Engineer: The target is RPABC1, a subunit of DNA-directed RNA polymerases I, II and III, from Bilateria.

Target sequence: MDDEAETYKLWRIRKTVLQMCHDRGYLVSQDELDQSLEQFKGVFGDKPSEGKPARSQLIVMVAHNDDPTDTLIVQFPDNPKIGVDPIKGFFKKMQGDAKNARIPHSILVVQIGLTPAARELIGELQNKKFSFEVFLESELLINITEHHLVPKHVILTPEEKQELLNR

Starting nanobody, numbered sequentially along the chain: QVQLVETGGGLVQAGGSLRLSCAASGNTSNILLMGWFRQAPGKQRELVAAIQSTGFTTYADSVKGRFTISRDNTKGSVYLQMNSLKPEDTAVYYCAAFGFDSGDYLNQYWGRGTQVTVSS

Predicted starting complex, target first:
């Protein structure tokens, strides 16, 4: 994918995620919500093949309007497919301890998907009051309705797609 | 490794102002987001303000319009200008930084905190 197309894609995805956070009651500045493609290029660059931006630079951290302890972080992992070890690492860093503050909600924007083991782990962490939502980039590019993206998309493995298709 | 040192806390009367500073040192090249959190006795640590390396800022609703976060990327410092202080702002204020190490792991770095006390 050429740099122009990739830049446009990253801008659209980040804009969609920011709108979703705002709709959920998180404090997102109007300047960030209304960021144009040219403003995005000025801030992040237009050469993603050269790391301008690197996906990690697209990080977002916001607090909920009603409760500033309800902190949401959005991450754009560099690895195209996310396995169990990165998820364990995210949880370890976000659960809170003597050195780290608890961040109870993460959104991961992934390129290809999750391994089956990573999907299972995310489900277990929901039971421990940690929320990991995963969106495919392709899902965030679809303009189904700008305010109707479901808060929890699960990336389907081939096995999960087959289960879904079996009605 | 990143080290953060806060300065500028103290005792101030309600309506007054303070400016907190946070100096970052060590391997700061991967720091993408810095901010201020605070914790009052008996309460959970809460976000006050954050600034991304891009310059975008986030504020807790209770401080919006009174506090301003800024960053000097050349010095690696982050500042919190606190105006119109209220007794409810009394807390230990912590500087925090967030950055990736190798791979996709987001690390948190925290200072020791600085006490801000607002007397009525």
């Amino acid at each position: 994918m050429d740099d122009e197309a990739e830049t446009y894609k990253l801008w659209r995805i980040r804009k969609t995620v920011l709108q979703m956070c705002h709709d959920r009651g998180y404090l997102v500045s109007q300047d960030e919500l209304d960021q144009s493609l040219e403003q995005f290029k000025g801030v992040f660059g237009d050469k993603p093949s050269e790391g301008k931006p690197a996906r990690s630079q697209l990080i977002v951290m916001v607090a909920h309007n009603d409760d500033p302890t309800d902190t949401l972080i959005v991450q754009f992992p560099d690895n195209p497919k996310i396995g169990v070890d990165p998820i364990k690492g995210f949880f370890k860093k976000m659960q809170g301890d003597a050195k780290n503050a608890r961040i109870p909600h993460s959104i991961l924007v992934v390129q290809i998907g999750l391994t089956p083991a990573a999907r299972e782990l995310i489900g277990e962490l929901q039971n421990k009051k940690f929320s990991f939502e995963v969106f495919l980039e392709s899902e965030l590019l679809i303009n189904i309705t700008e305010h109707h993206l479901v808060p929890k998309h699960v990336i389907l493995t081939p096995e999960e797609k087959q289960e879904l298709l079996n009605r | 490794q990143v080290q953060l040192v806060e300065t500028g806390g103290g005792l101030v009367q309600a309506g007054g102002s303070l400016r907190l500073s946070c100096a970052a040192s060590g391997n700061t090249s991967n720091i993408l987001l810095m901010g201020w959190f605070r914790q009052a006795p008996g309460k959970q640590r809460e976000l006050v303000a954050a600034i991304q390396s891009t310059g975008f800022t986030t504020y807790a609703d209770s401080v919006k319009g009174r506090f301003t976060i800024s960053r000097d990327n050349t010095k690696g410092s982050v500042y919190l200008q606190m105006n119109s202080l209220k007794p409810e702002d009394t807390a230990v204020y912590y500087c925090a930084a967030f950055g990736f190490d190798s791979g996709d792991y987001l690390n948190q770095y925290w200072g020791r905190g600085t006490q801000v006390t607002v007397s009525s």

Analyst: All structures and effects on binding here come from computational prediction, not laboratory measurement.

Engineer: Binder T54 in CDR2 rests against target V43 and F44, and L106 in CDR3 against target I59, I73 and M94. Is binding enhanced by T54→E + L106→P?

Analyst: No, it is predicted to be greatly diminished, and no reliable pose emerges. Glutamate brings charge to a hydrophobic patch, and proline restricts the loop's backbone. Either could be responsible.

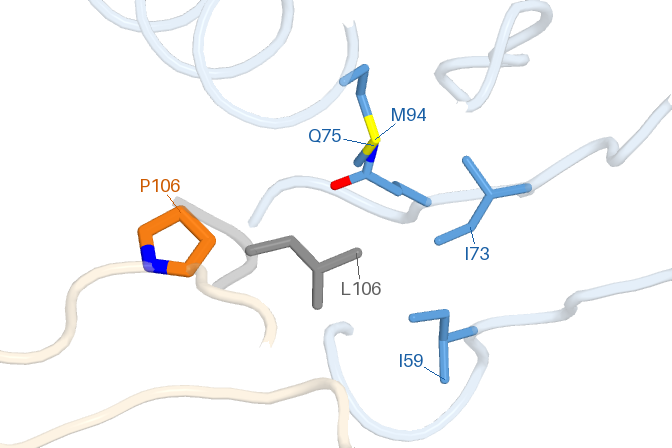
L106→P overlaid on the earlier pose near target I59, I73 and M94, with the old side chain gray, the new one orange and target residues blue. The close-ups each come from a single predicted structure, whose polar contacts are dashed; the discussion ignores those that don't recur across predictions.

Engineer: Binder T58 in CDR2 hydrogen-bonds to the backbone of target M61. Would binding be better or worse after T58→N + L106→I, which also reshapes that CDR3 leucine?

Analyst: Neither, it should be similar. N58 lies against target V62, while I106 only grazes the area around target I59, I73 and F90. Contacts gained elsewhere, including binder F37 on target M61, may offset the looser fit.

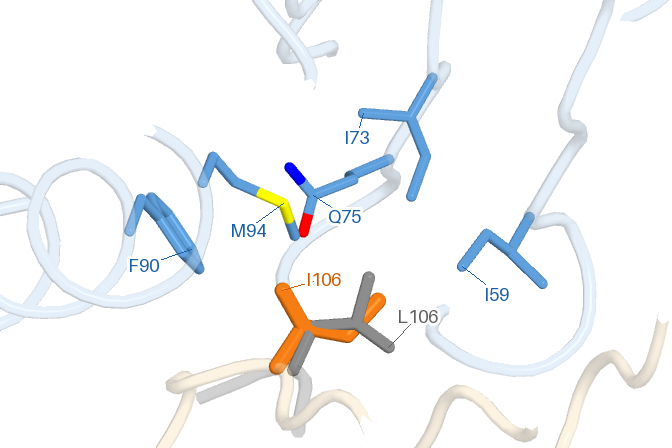
L106→I beside target I59, I73, F90 and M94.

Engineer: Is T58→N alone, replacing that same link to target M61, stronger or weaker than the incumbent?

Analyst: Neither, it is predicted to be about on par. N58 hydrogen-bonds to target E32 and the backbone of S29, and packs on V62. It seems to be an even exchange of polar partners.

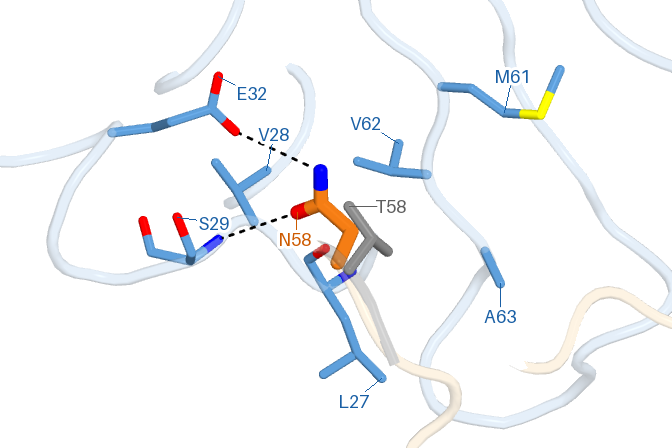
T58→N with target S29, E32, M61 and V62.

Engineer: In CDR1, binder L32 touches target S56 and Q57, and L33 touches target M61. Is the effect of L32→M + L33→Q on affinity positive, negative or null?

Analyst: Strongly negative, by prediction. M32 shifts to target Q57 and I59, and Q33 keeps touching M61 while hydrogen-bonding to its backbone. Binder T58 loses its own bond there, and D104 loses one to target N79. A polar amide may suit the methionine's surroundings poorly, though neither change is isolated.

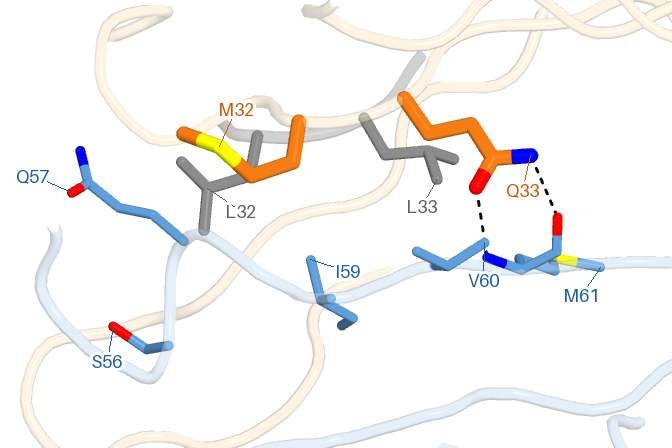
L32→M + L33→Q near target S56, Q57, I59 and M61.

Engineer: Is L32→S, shortening the side chain that meets target S56 and Q57, deleterious to binding?

Analyst: No, it is predicted to be neutral. S32 hydrogen-bonds to the backbone of target S56, though binder L106 slips off target I59. This fairly polar spot apparently does not need leucine's bulk.

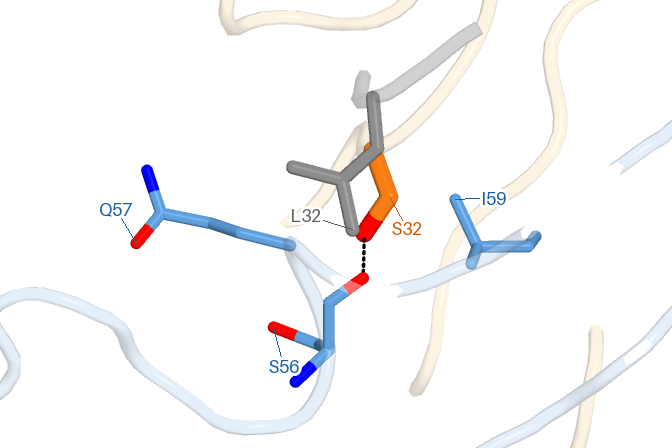
L32→S beside target S56, Q57 and I59.

Engineer: Binder F56 in CDR2 covers target E32, Q35 and V43, and T58 bonds to the target's M61 backbone. Following F56→V + T58→L, how does the variant compare with the incumbent?

Analyst: It is expected to bind worse. V56 reaches only target E32, and L58 packs on M61 and V62 without a side chain capable of hydrogen bonding. Binder Q52 also loses its bond to target R14. Reduced coverage and lost polar links are both plausible causes.

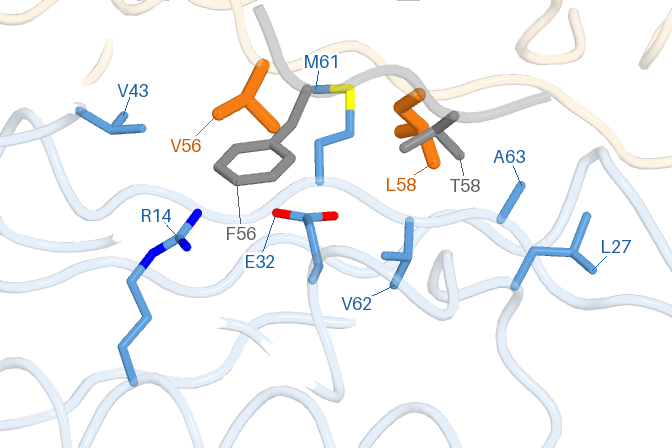
F56→V + T58→L among target E32, V43, M61 and V62.

Engineer: Is binding enhanced by L32→T + F56→N, replacing the leucine on target S56 and Q57 and the ring on target E32, Q35 and V43?

Analyst: No, it is essentially unaltered in the prediction. T32 stays on target S56, and N56 hydrogen-bonds to target E32. That bond may compensate for the ring's packing.

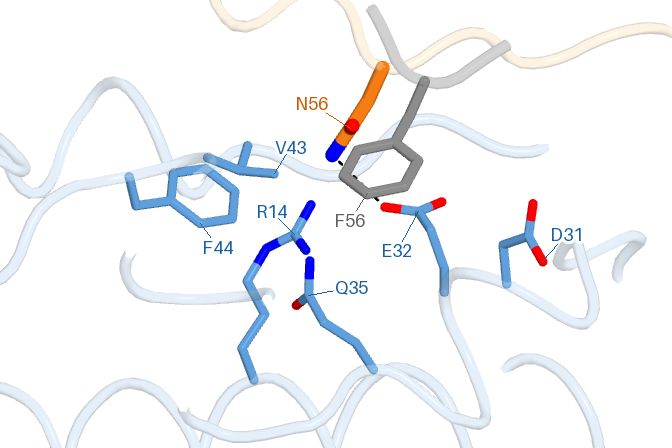
F56→N near target E32, Q35 and V43.

Engineer: Binder Q108 in CDR3 bonds to the backbones of target K93 and A101 and touches N100. With T58 again giving up target M61, would binding be better or worse after T58→N + Q108→S?

Analyst: Better, according to the prediction, so this becomes the incumbent. N58 again engages target S29, E32 and V62, while S108 only brushes K93 and N100. In the binder's framework, F37 gains target M61 and A101, and R45 bonds to the target's K99 backbone, although CDR3 loses some packing. Since T58→N alone is neutral, the serine probably matters, perhaps by letting the framework settle closer.

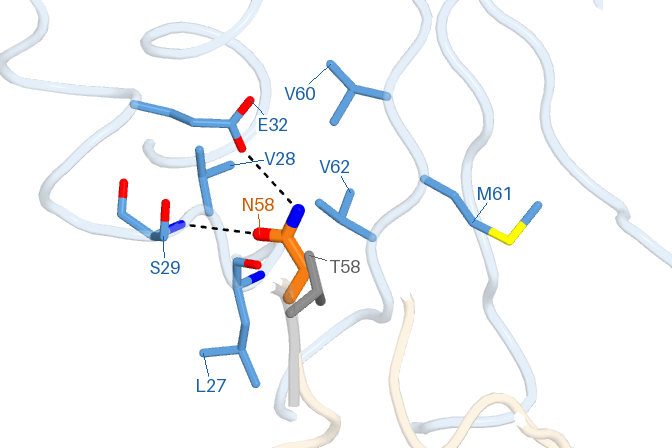
T58→N beside target S29, E32 and V62.

Engineer: Binder Q52 in CDR2 now hydrogen-bonds to target R14 and E32. Is Q52→W stronger or weaker than the incumbent?

Analyst: Much weaker, as modelled, with no dependable pose. The large indole probably cannot fit beside these charged residues.

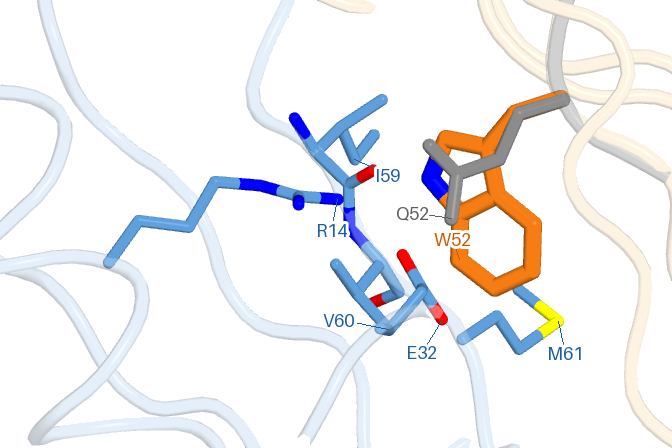
Q52→W overlaid on the earlier pose near target R14, E32 and I59.

Engineer: In CDR3, binder F100 sits on target S56 and I59, and S108 skims target K93 and N100. What is the effect of F100→W + S108→R on affinity?

Analyst: The computed effect is strongly negative. W100 contacts target S56, Q75 and F90, and R108 bonds to the backbones of K93, Q95 and A101. Those contacts do not explain the loss. Added bulk, or positive charge near target K93, may be unfavorable.

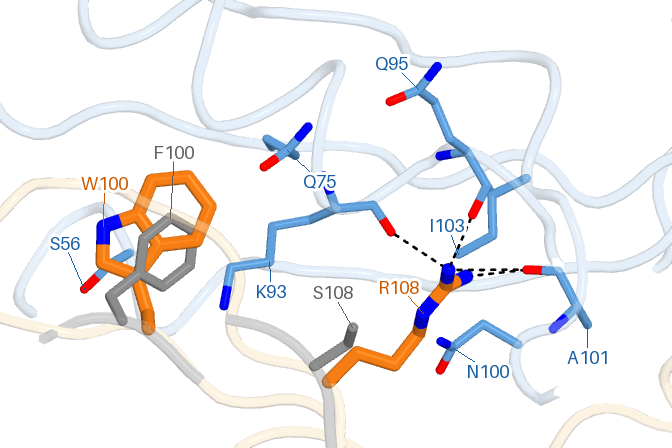
F100→W + S108→R near target S56, Q75, K93, Q95 and A101.

Engineer: Is Q52→T, removing the glutamine that bonds to target R14 and E32, deleterious?

Analyst: No, it is predicted to be advantageous, and it joins the incumbent. T52 makes only glancing contact with target I59, so new contacts do not explain the gain. Given the tryptophan result, this site may simply favor a small residue.

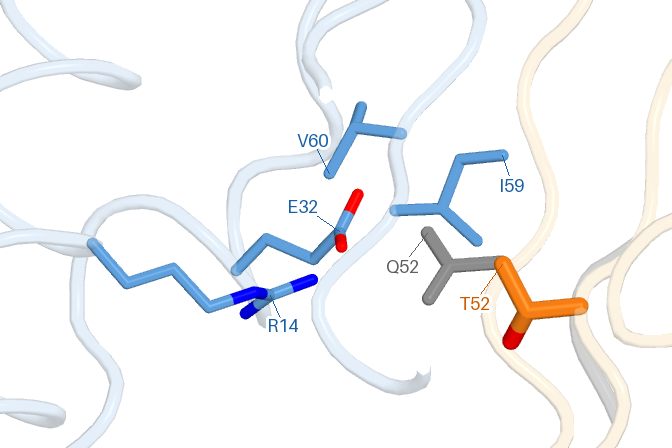
Q52→T near target R14, E32 and I59.

Engineer: Binder A50 in CDR2 just brushes target M61. Following A50→P, how does the variant compare?

Analyst: It is predicted to bind worse, even though P50 packs against target M61. Proline lacks a backbone NH and may distort the binder strand leading into the loop.

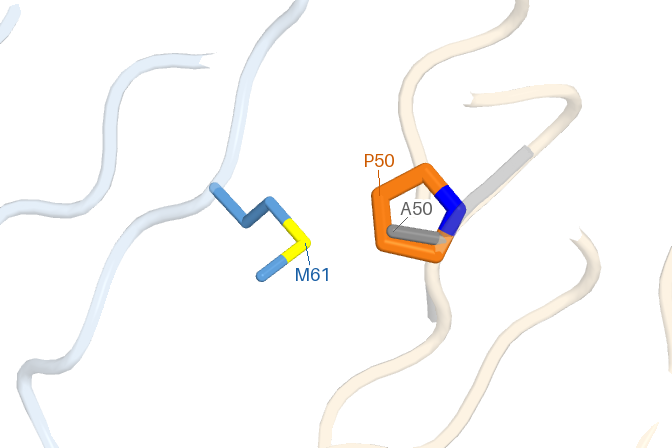
A50→P beside target M61.

Engineer: Binder L33 now contacts target I59, V60 and M61, and F56 contacts target E32, V43 and F44. Is binding enhanced by L33→V + F56→V?

Analyst: No, it should be essentially unaltered. V33 keeps target I59 and M61, V56 keeps only E32, and neighboring contacts rearrange. Valine preserves the hydrophobic character of position 33. Its tolerance at 56 hints that T58→L drives the earlier loss, although the background differs.

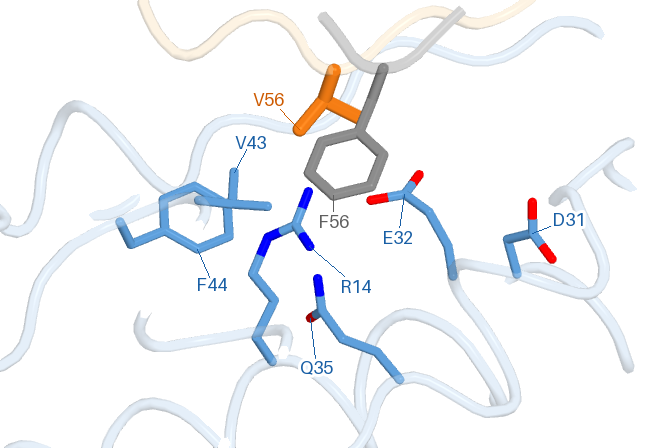
F56→V near target E32, V43 and F44.

Engineer: Binder L106 now rests on target F90. Would binding be better or worse after L106→F?

Analyst: Neither, it should be similar. F106 reaches target I73, F90, K93 and M94, and binder D104 gains a bond to target N79. The patch seems to accept a larger hydrophobic group without rewarding it.

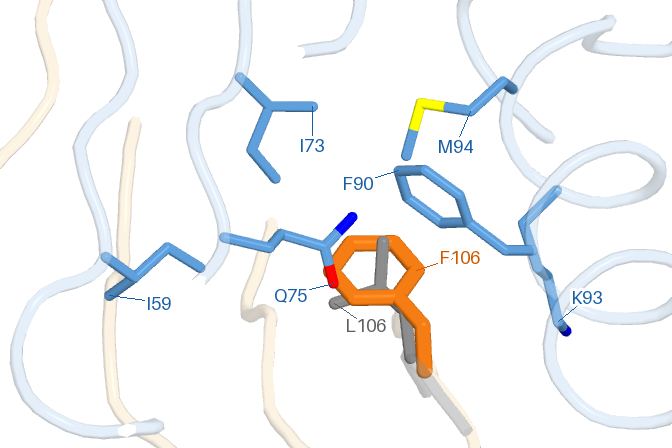
L106→F among target I73, F90, K93 and M94.

Engineer: Binder L32 lies on target S56 and Q57, and T52 grazes target I59. Is L32→V + T52→S stronger or weaker than the incumbent?

Analyst: Stronger, by prediction, and both changes are kept. V32 packs on target S56 and I59, while S52 has no persistent contact. Binder D104 gains target N79 and P86, and L106 regains I59, though F100 leaves target F90. Smaller side chains may let the loops seat better, but neither change can be credited alone.

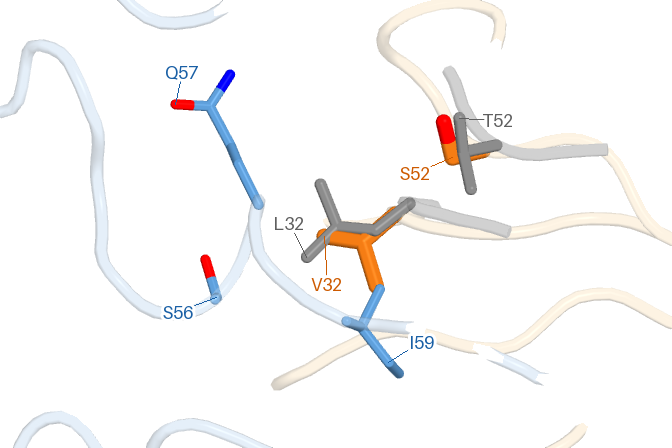
L32→V + T52→S near target S56, Q57 and I59.

Engineer: In CDR3, binder F98 packs against target M61 and I103, and S108 lightly touches target K93 and N100. Is the effect of F98→E + S108→K positive, negative or null?

Analyst: Strongly negative in the prediction, with no credible pose. Glutamate would bury a charge against hydrophobic residues, and lysine would put a long, positive side chain near target K93. Either or both may be at fault.

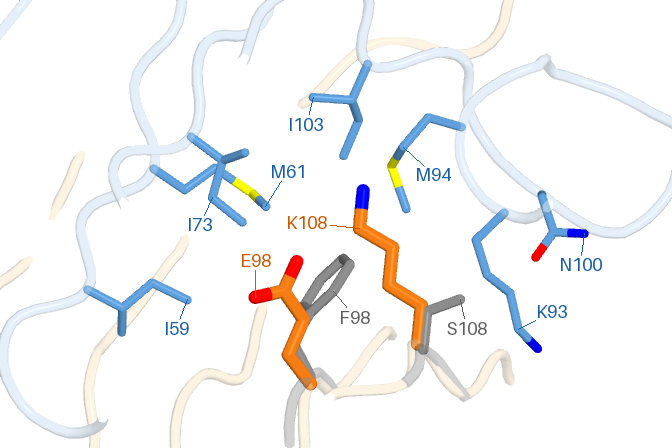
F98→E + S108→K overlaid on the earlier pose near target M61, K93, N100 and I103.

Engineer: Binder D104 in CDR3 packs on target P77, D78, N79 and P86. It bonds to N79 and the backbones of D78 and N79, despite D78's like charge. Is D104→G + S108→A, also trimming the serine near target K93 and N100, deleterious?

Analyst: Yes, it is predicted to be deleterious. G104 makes no lasting contact, and A108 only skims target K93. Binder N107 gains a bond to that lysine, but losing the aspartate's network probably costs more. The alanine's share is unresolved.

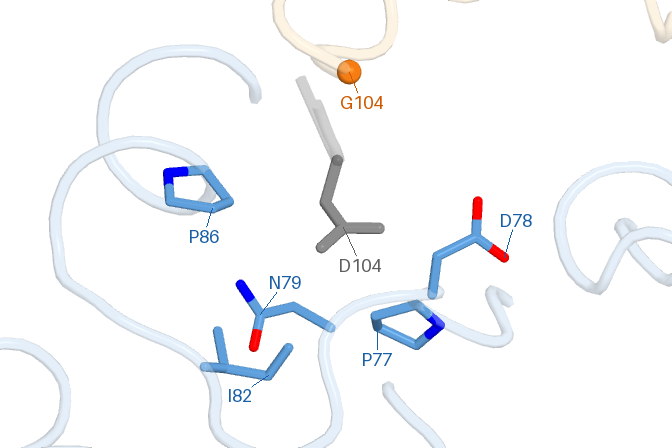
D104→G near target P77, D78, N79 and P86.

Engineer: Which design comes out best overall?

Analyst: The one carrying L32→V + Q52→S + T58→N + Q108→S relative to the start. It is predicted to bind far better, with a confidently modelled interface.

Final sequence: QVQLVETGGGLVQAGGSLRLSCAASGNTSNIVLMGWFRQAPGKQRELVAAISSTGFTNYADSVKGRFTISRDNTKGSVYLQMNSLKPEDTAVYYCAAFGFDSGDYLNSYWGRGTQVTVSS

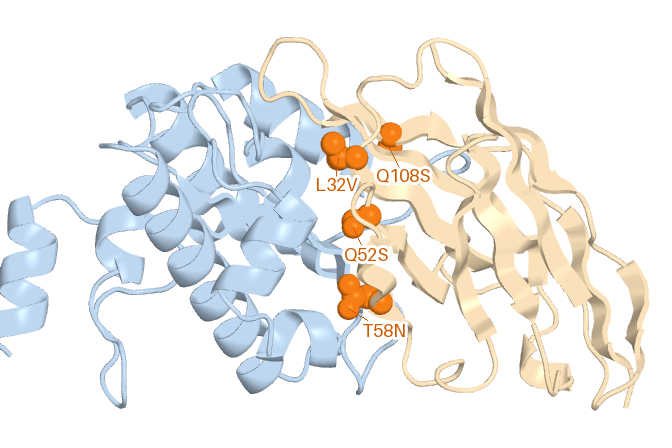
The final complex, with the target pale blue, the binder pale orange and side chains that differ from the start as orange spheres.

Engineer: What does this target want from a binder?

Analyst: The predictions favor hydrophobic cover for the target's strand around M61, supplied by binder L33, F37, L47 and F98. Binder L106 meets target I59 and F90, with isoleucine or phenylalanine also tolerated. Binder T54 and F56 lie on target V43 and F44, though position 56 accepts smaller residues. Framework residues R45, E46 and W110 extend the interface over target loops.

Polar anchors appear useful at binder 58, where asparagine reaches target S29 and E32, and at 104, where aspartate grips the target's P77–N79 loop. Small side chains are favored at binder 52 and 108, and suffice at 32, even when that sacrifices hydrogen bonds.

The predictions argue against tryptophan at binder 52 and proline at 50. With less certainty, because the changes come in pairs, they also disfavor glutamate at 54 or 98, glutamine at 33, leucine at 58, tryptophan at 100, glycine at 104, proline at 106, and long, positive side chains at 108.